# Fitting a nanobody to a putative mismatch repair protein

This site on a putative mismatch repair protein poses a mixed chemical problem: aliphatic side chains lie among acids and arginines. A binder must cover nonpolar surface while offering partners to any charges it takes out of water. Every verdict on binding here, like every structure, comes from computation rather than experiment.

Target: MEGYYEIKDKHPDYLLIFRKADFCEMYANDAAIASKVLNIDIRKQTHGHGQTLLMIRFPCNELDNHLTKLIRSGIRVALCE

Starting nanobody: EVQLVESGGGLVQPGGSLRLSCAASGFPIILPYDSWVRQAPGKGLEWVATISYLGTNIDYVDSVKGRFTISRDNAKKSLYLQMNSLRAEDTAVYYCARGDYLGGGLDYRGQGTLVTVSS

Predicted structure:
């Protein structure tokens, strides 16, 4: 995800959640951390260059519940549109 | 860079109302909890109200319950505080804040907007 690394470089202290229409996605190390905290299965997504990126995806209407779990675990979280 | 700009403060008589607004600008990063905090003259910061991203979790300090209403408009990237039945003890500089709600501190806040409640 091209936008992910640009935003992550500017905000390295935040675990990033991206809103994609009705779903939210998280990538790379953020996905790995959140997968463990939220009990959401991690997925592998292959880019056009053959690179694999870890990802989790969940419905955005679950967002407040997931934010509560992440914040209670001591994780600083930010949303990106 | 994210900027937060508070507005809507002023001088008001006891029992009056004010509506505070907070506009976010800059890189579109949204923190999961938005809060209003205030600082009365010569006092420390006091947490006033907090709202979650979808608005399903809202909380207030006891002294403002029933008088203040926090709200947000995610499309406009704005946070609001409707203040009714204002009292002299509500006199303070009001800040919108984004960051760790757990009481650790304020990651971002604006310059504040002054609310004076006086006869």
């Amino acid at each position: 995800m091209e936008g992910y690394y640009e935003i992550k470089d500017k905000h390295p202290d935040y675990l990033l959640i991206f809103r994609k229409a009705d779903f939210c996605e998280m990538y790379a190390n953020d996905a790995a951390i959140a997968s463990k905290v939220l009990n959401i299965d991690i997925r592998k997504q292959t880019h056009g260059h053959g690179q694999t990126l870890l990802m989790i995806r969940f419905p955005c209407n679950e967002l407040d519940n997931h934010l509560t779990k992440l914040i209670r675990s001591g994780i600083r979280v930010a949303l990106c549109e | 860079e994210v900027q937060l700009v508070e507005s809507g403060g002023g001088l008001v008589q006891p029992g009056g109302s004010l509506r505070l607004s907070c506009a976010a600008s800059g890189f579109p990063i949204i923190l999961p909890y938005d809060s209003w905090v205030r600082q009365a003259p010569g006092k420390g910061l006091e947490w006033v109200a907090t709202i979650s991203y979808l608005g399903t979790n809202i909380d207030y300090v006891d002294s403002v319950k029933g008088r203040f209403t926090i709200s947000r408009d995610n499309a406009k990237k704005s946070l609001y505080l409707q203040m009714n039945s204002l009292r002299a003890e509500d006199t303070a500089v009001y800040y919108c804040a984004r960051g760790d709600y757990l009481g650790g501190g304020l990651d971002y806040r604006g310059q504040g907007t002054l609310v004076t409640v006086s006869s």

Numbering runs sequentially along each chain, without an antibody scheme. Of the nanobody's binding loops, CDR1 starts against target residues that include A78 and L79 on a strand, CDR2 meets the helix carrying target D64, and CDR3 reaches target Y14 and R76. Each round mutates the running best, initially this nanobody.

## CDR1 and the target strand

Round 1 makes I29L and P32I. In a word, the prediction is neutral, so the running best stays. Binder L29 keeps target H11 and A78 but leaves Y14. Binder I32 retains target L67 and trades I71 for V77, A78 and L79, while binder L31 loses target A78. The nonpolar gains and losses may simply cancel.

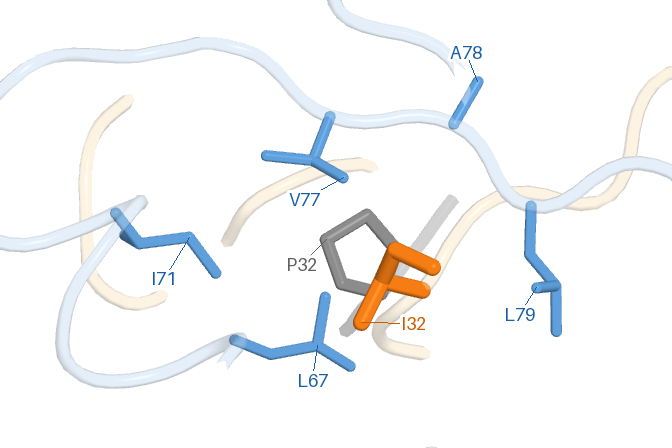
P32I near target L67, I71, V77, A78 and L79, with the old side chain gray, the new one orange and target residues blue. Here and below, any dashes link polar atoms that lie close in one sampled model; the text counts only contacts that most of the models share.

## CDR2 and CDR3 around the target helix

Round 2 makes L54N and D107L. Relative to the running best, they give a poorer predicted binder. Originally, binder L54 rests against target N61, L63 and D64, while binder D107 hydrogen-bonds to target Y14 and forms a salt bridge with target R76. The variant cannot be placed reliably, so lost packing and lost charge are only suspected causes.

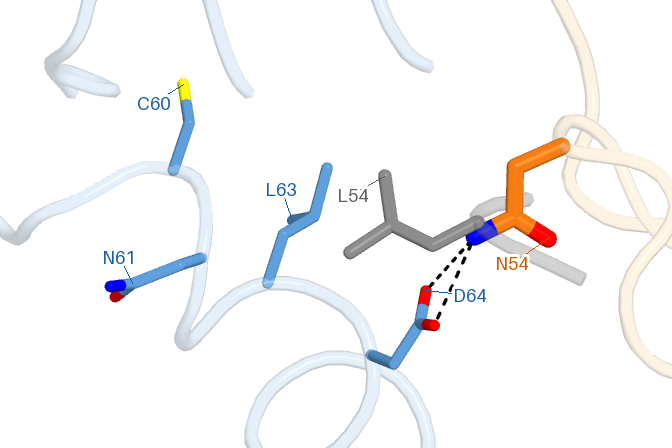
L54N beside target C60, N61, L63 and D64.

Round 3 looks at Y53M and L54H. Predicted call: reduced binding. Binder Y53 had covered target L63 and L79 and hydrogen-bonded to target R19. Methionine lacks its ring and hydroxyl, and histidine makes the neighboring position more polar. Either could matter, but the new contacts are uncertain.

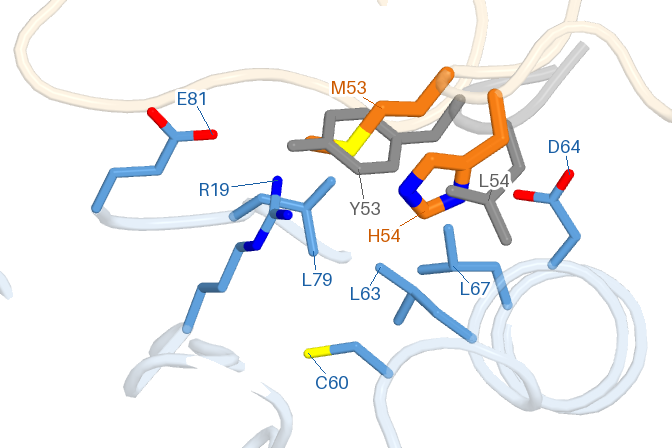
Y53M and L54H among target R19, L63, D64 and L79.

Round 4 tests G99D and L102F on the target: a predicted improvement, and both are carried forward. Binder L102 had no stable contact, whereas F102 lies against target I71, G74, I75 and R76, where the helix gives way to a loop. Binder D100 gains a salt bridge to target R76, plus packing and a hydrogen bond with target Y14, although binder L31 loses target A78.

The broad phenyl ring plausibly anchors CDR3. Binder position 99 has no lasting contact before or after, but an indirect contribution remains possible.

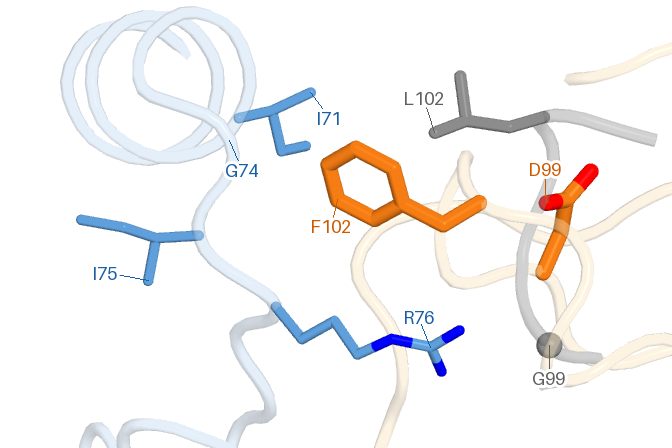
L102F and G99D with target I71, G74, I75 and R76, the old binder laid onto the new pose.

Round 5 makes I30F and L54Y. Once they are in the sequence, affinity is expected to be far lower. Binder I30 had touched target L79 and E81, sharing a backbone hydrogen bond with the former. No dependable pose emerges; aromatic bulk may disturb that pairing or crowd the helix where binder L54 sat.

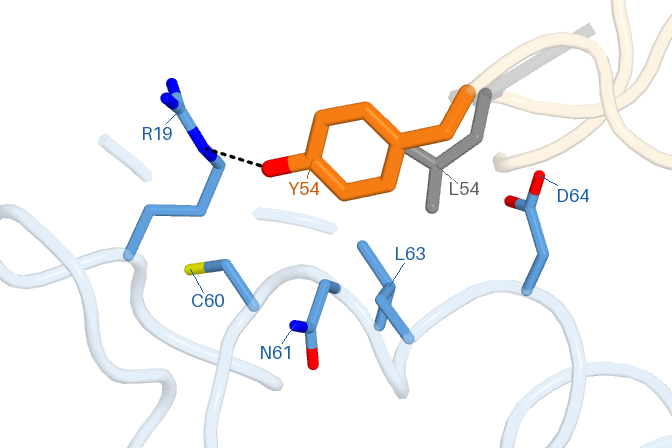
L54Y near target R19, N61, L63 and D64.

Round 6 makes T56S and Y101G. This variant is a stronger predicted binder than the running best and replaces it. Binder S56 preserves threonine's backbone and side-chain hydrogen bonds to target D64 and now also nestles against it. Binder G101 only grazes target I71, which the tyrosine had covered, and binder D100 loses its contacts with target Y14.

Removing a methyl group may let CDR2 sit closer, or glycine may relax CDR3. The paired change cannot separate these ideas.

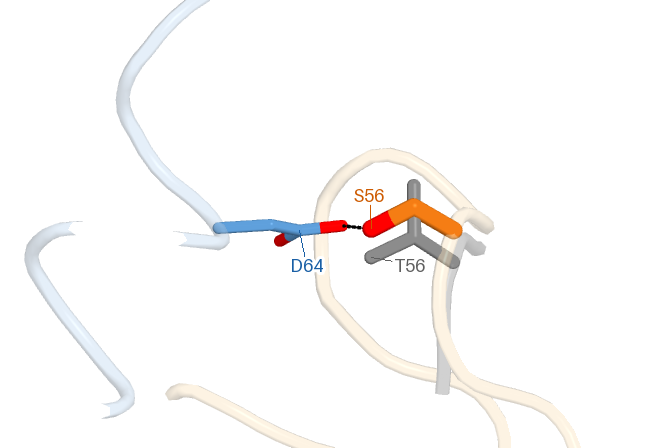
T56S beside target D64.

Round 7 makes Y53L and L54T. Summed up briefly, the prediction is far worse. Leucine cannot reproduce the hydrogen bond from binder Y53 to target R19, and threonine offers the target helix less nonpolar surface than binder L54. Without a trustworthy pose, these explanations remain inferences.

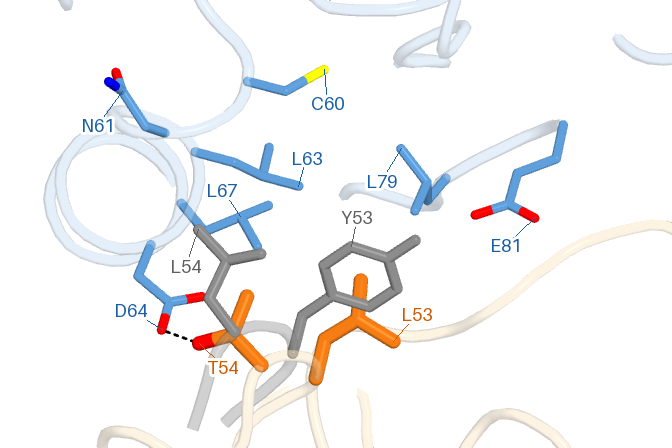
Y53L and L54T among target N61, L63, D64, L67 and L79.

## CDR3 and target R76

Round 8 makes D100I and G101L. Relative to the running best, the modelled binder is much poorer. Isoleucine removes the charge that paired with target R76, while leucine restricts a flexible position at the edge of target I71. Both are plausible costs, though the variant's placement is unresolved.

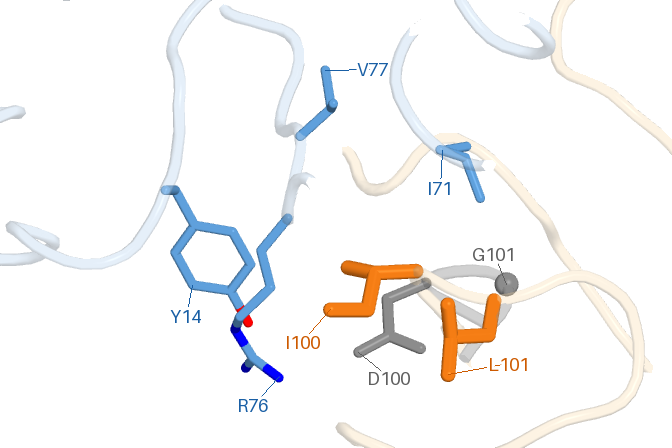
D100I and G101L near target Y14, I71, R76 and V77.

Round 9 looks at D100P and F102Y. Predicted call: greatly reduced binding. Binder P100 forfeits the salt bridge and merely brushes target Y14, R76 and V77. Binder Y102 retains only a faint touch on target I71. Binder D107 picks up a salt bridge to target R76, apparently too little to offset the loosened loop.

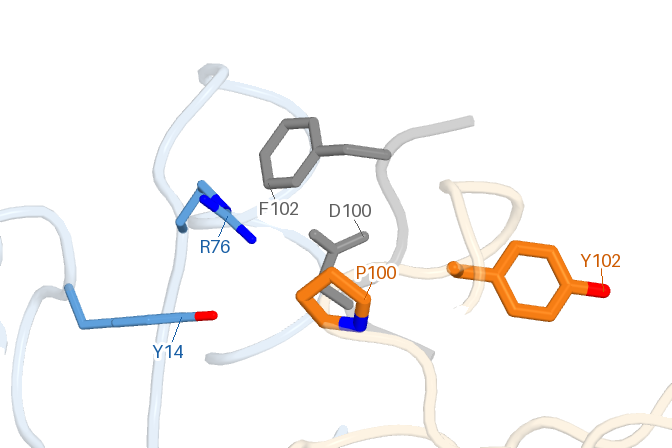
F102Y and D100P with target Y14 and R76, the old binder laid onto the new pose.

## Target D64 and the surrounding surface

Round 10 tests S52Y and N57Y on the target: a large predicted impairment. Binder S52 had hydrogen-bonded to target D64, with binder N57 skimming target D64 and T68. Tyrosine rings may not fit so near the helix, although no reliable structure is available to show it.

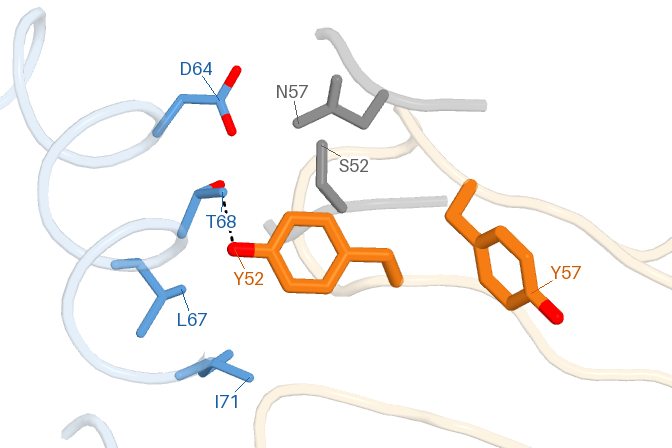
S52Y and N57Y beside target D64, L67, T68 and I71.

Round 11 makes P32D and S56K. With these in place, computed affinity is far lower. Aspartate puts a charge where binder P32 met nonpolar target L67, I71 and V77. Lysine could attract target D64, but sacrifices the short hydroxyl side chain already bonded to it. The pose is uncertain, so neither cost is established.

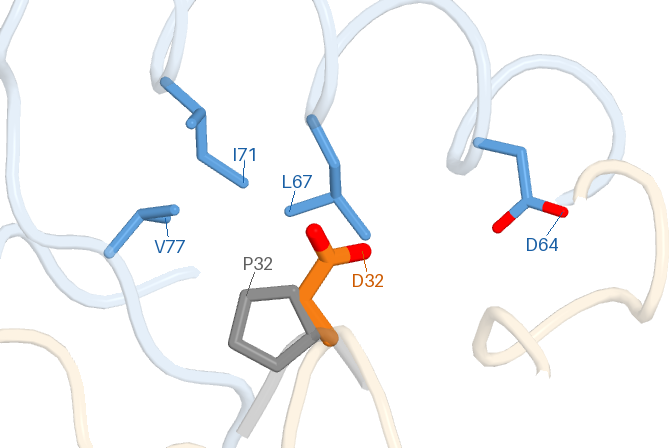
P32D near target D64, L67, I71 and V77, the variant laid onto the earlier design's pose.

Round 12 makes I29F and S52M. This variant is predicted to bind more weakly than the running best. Binder F29 keeps isoleucine's partners, target H11, Y14 and A78. Binder M52 exchanges serine's hydrogen bond for packing against target D64, L67 and T68, and the backbones of binder Y53 and G55 release target D64.

Binder I30 also loses target E81, while binder N57 gains a hydrogen bond to target T68. The new contacts seem a poor trade for the disrupted network.

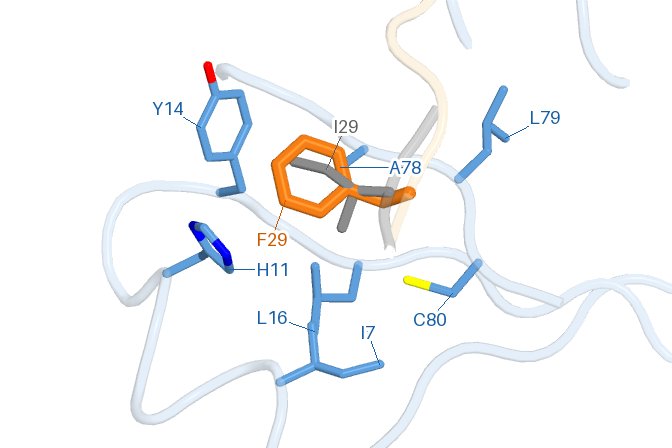
I29F among target I7, H11, Y14, L16 and A78.

Round 13 makes L54M and F102Y. The prediction, in a word, is worse. Binder M54 keeps leucine's other contacts but loses target N61. Binder Y102 adds a hydrogen bond to the backbone of target I71 but loses target I75. A new hydrogen bond need not pay for lost packing, which may be the lesson here.

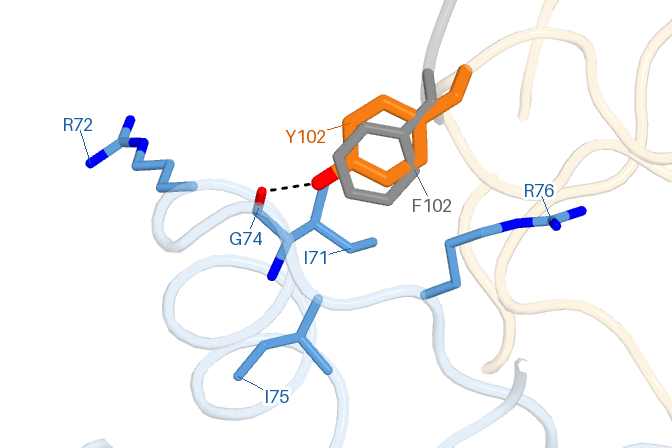
F102Y beside target I71, R72, G74, I75 and R76.

Round 14 makes Y33F and S52D. Against the running best, they yield a far poorer predicted binder. Phenylalanine preserves the ring with which binder Y33 met target I71, whereas aspartate brings a negative charge toward target D64. Repulsion is a reasonable guess, but the model settles on no credible pose.

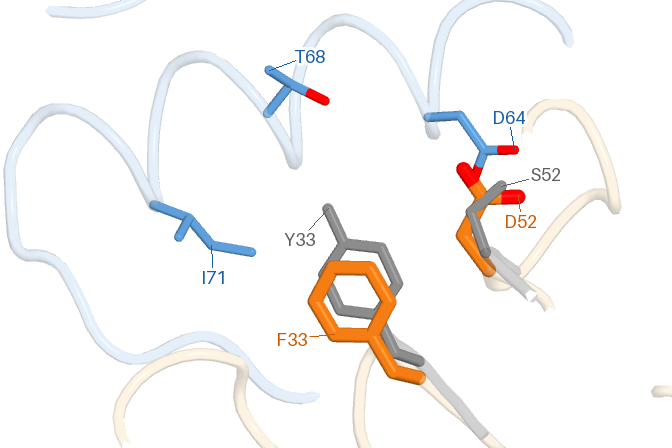
Y33F and S52D near target D64, T68 and I71.

Round 15 looks at P28L and S52R. Predicted call: sharply reduced binding. Binder L28 reaches target K10, replacing proline's glancing contacts with target H11, L79 and C80. Binder R52 lies along target D64 and L67, hydrogen-bonding to target T68 and the D64 backbone. Yet binder Y53 and G55 again lose their backbone bonds to target D64, suggesting that even a complementary charge cannot excuse bulk here.

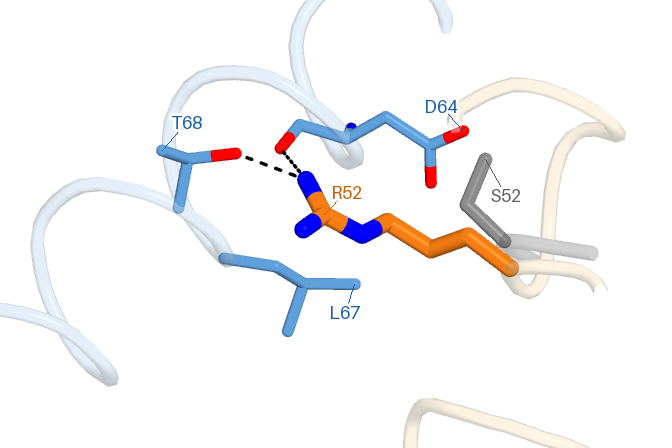
S52R beside target D64, L67 and T68.

## The margins of CDR1 and CDR3

Round 16 tests D34S and G105Y on the target: a predicted improvement, and both are kept. Neither binder position makes a persistent target contact before or after. Binder K77, in the framework, gains a salt bridge to target E81, but the contacts do not explain how these mutations bring that about.

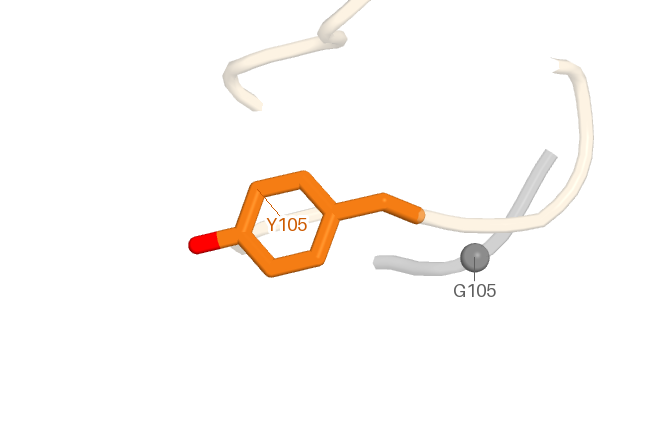
G105Y, with no target residue close enough to be drawn.

## What this target wants

The overall best carries D34S, T56S, G99D, Y101G, L102F and G105Y. It is predicted to bind far better than the start, with a confidently modelled interface.

Final nanobody: EVQLVESGGGLVQPGGSLRLSCAASGFPIILPYSSWVRQAPGKGLEWVATISYLGSNIDYVDSVKGRFTISRDNAKKSLYLQMNSLRAEDTAVYYCARDDGFGGYLDYRGQGTLVTVSS

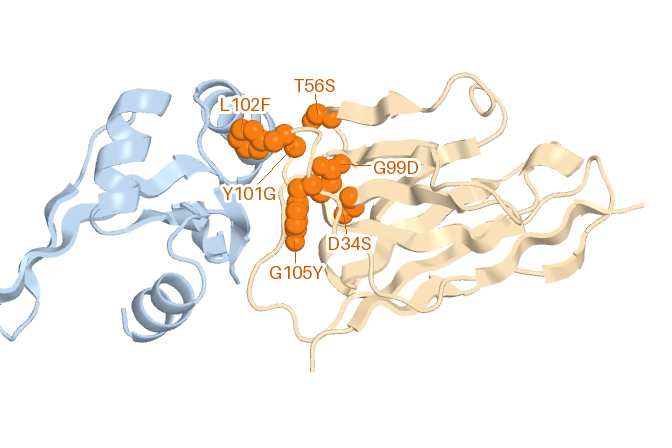
The whole final complex, with the target pale blue, the binder pale orange and side chains that differ from the start as orange spheres.

Because mutations come in pairs, preferences at individual positions are inferred. In CDR2, the predictions favor small hydroxyl side chains at binder 52 and 56, which join the loop's backbone in holding target D64. They also favor binder Y53, for packing and its hydrogen bond to target R19, and leucine at binder 54 against the helix.

In CDR1, they favor nonpolar side chains at binder 29 through 32, with the backbone of binder I30 paired to target L79 and the ring of binder Y33 on target I71. In CDR3, they favor an acid at binder 100 facing target R76 and phenylalanine at binder 102 over the end of the helix. Binder K77 adds a positive partner for target E81.

The predictions argue against enlarging binder 52, replacing binder Y53 or L54, charging binder 32, removing the acid at binder 100, or adding a hydroxyl to binder F102.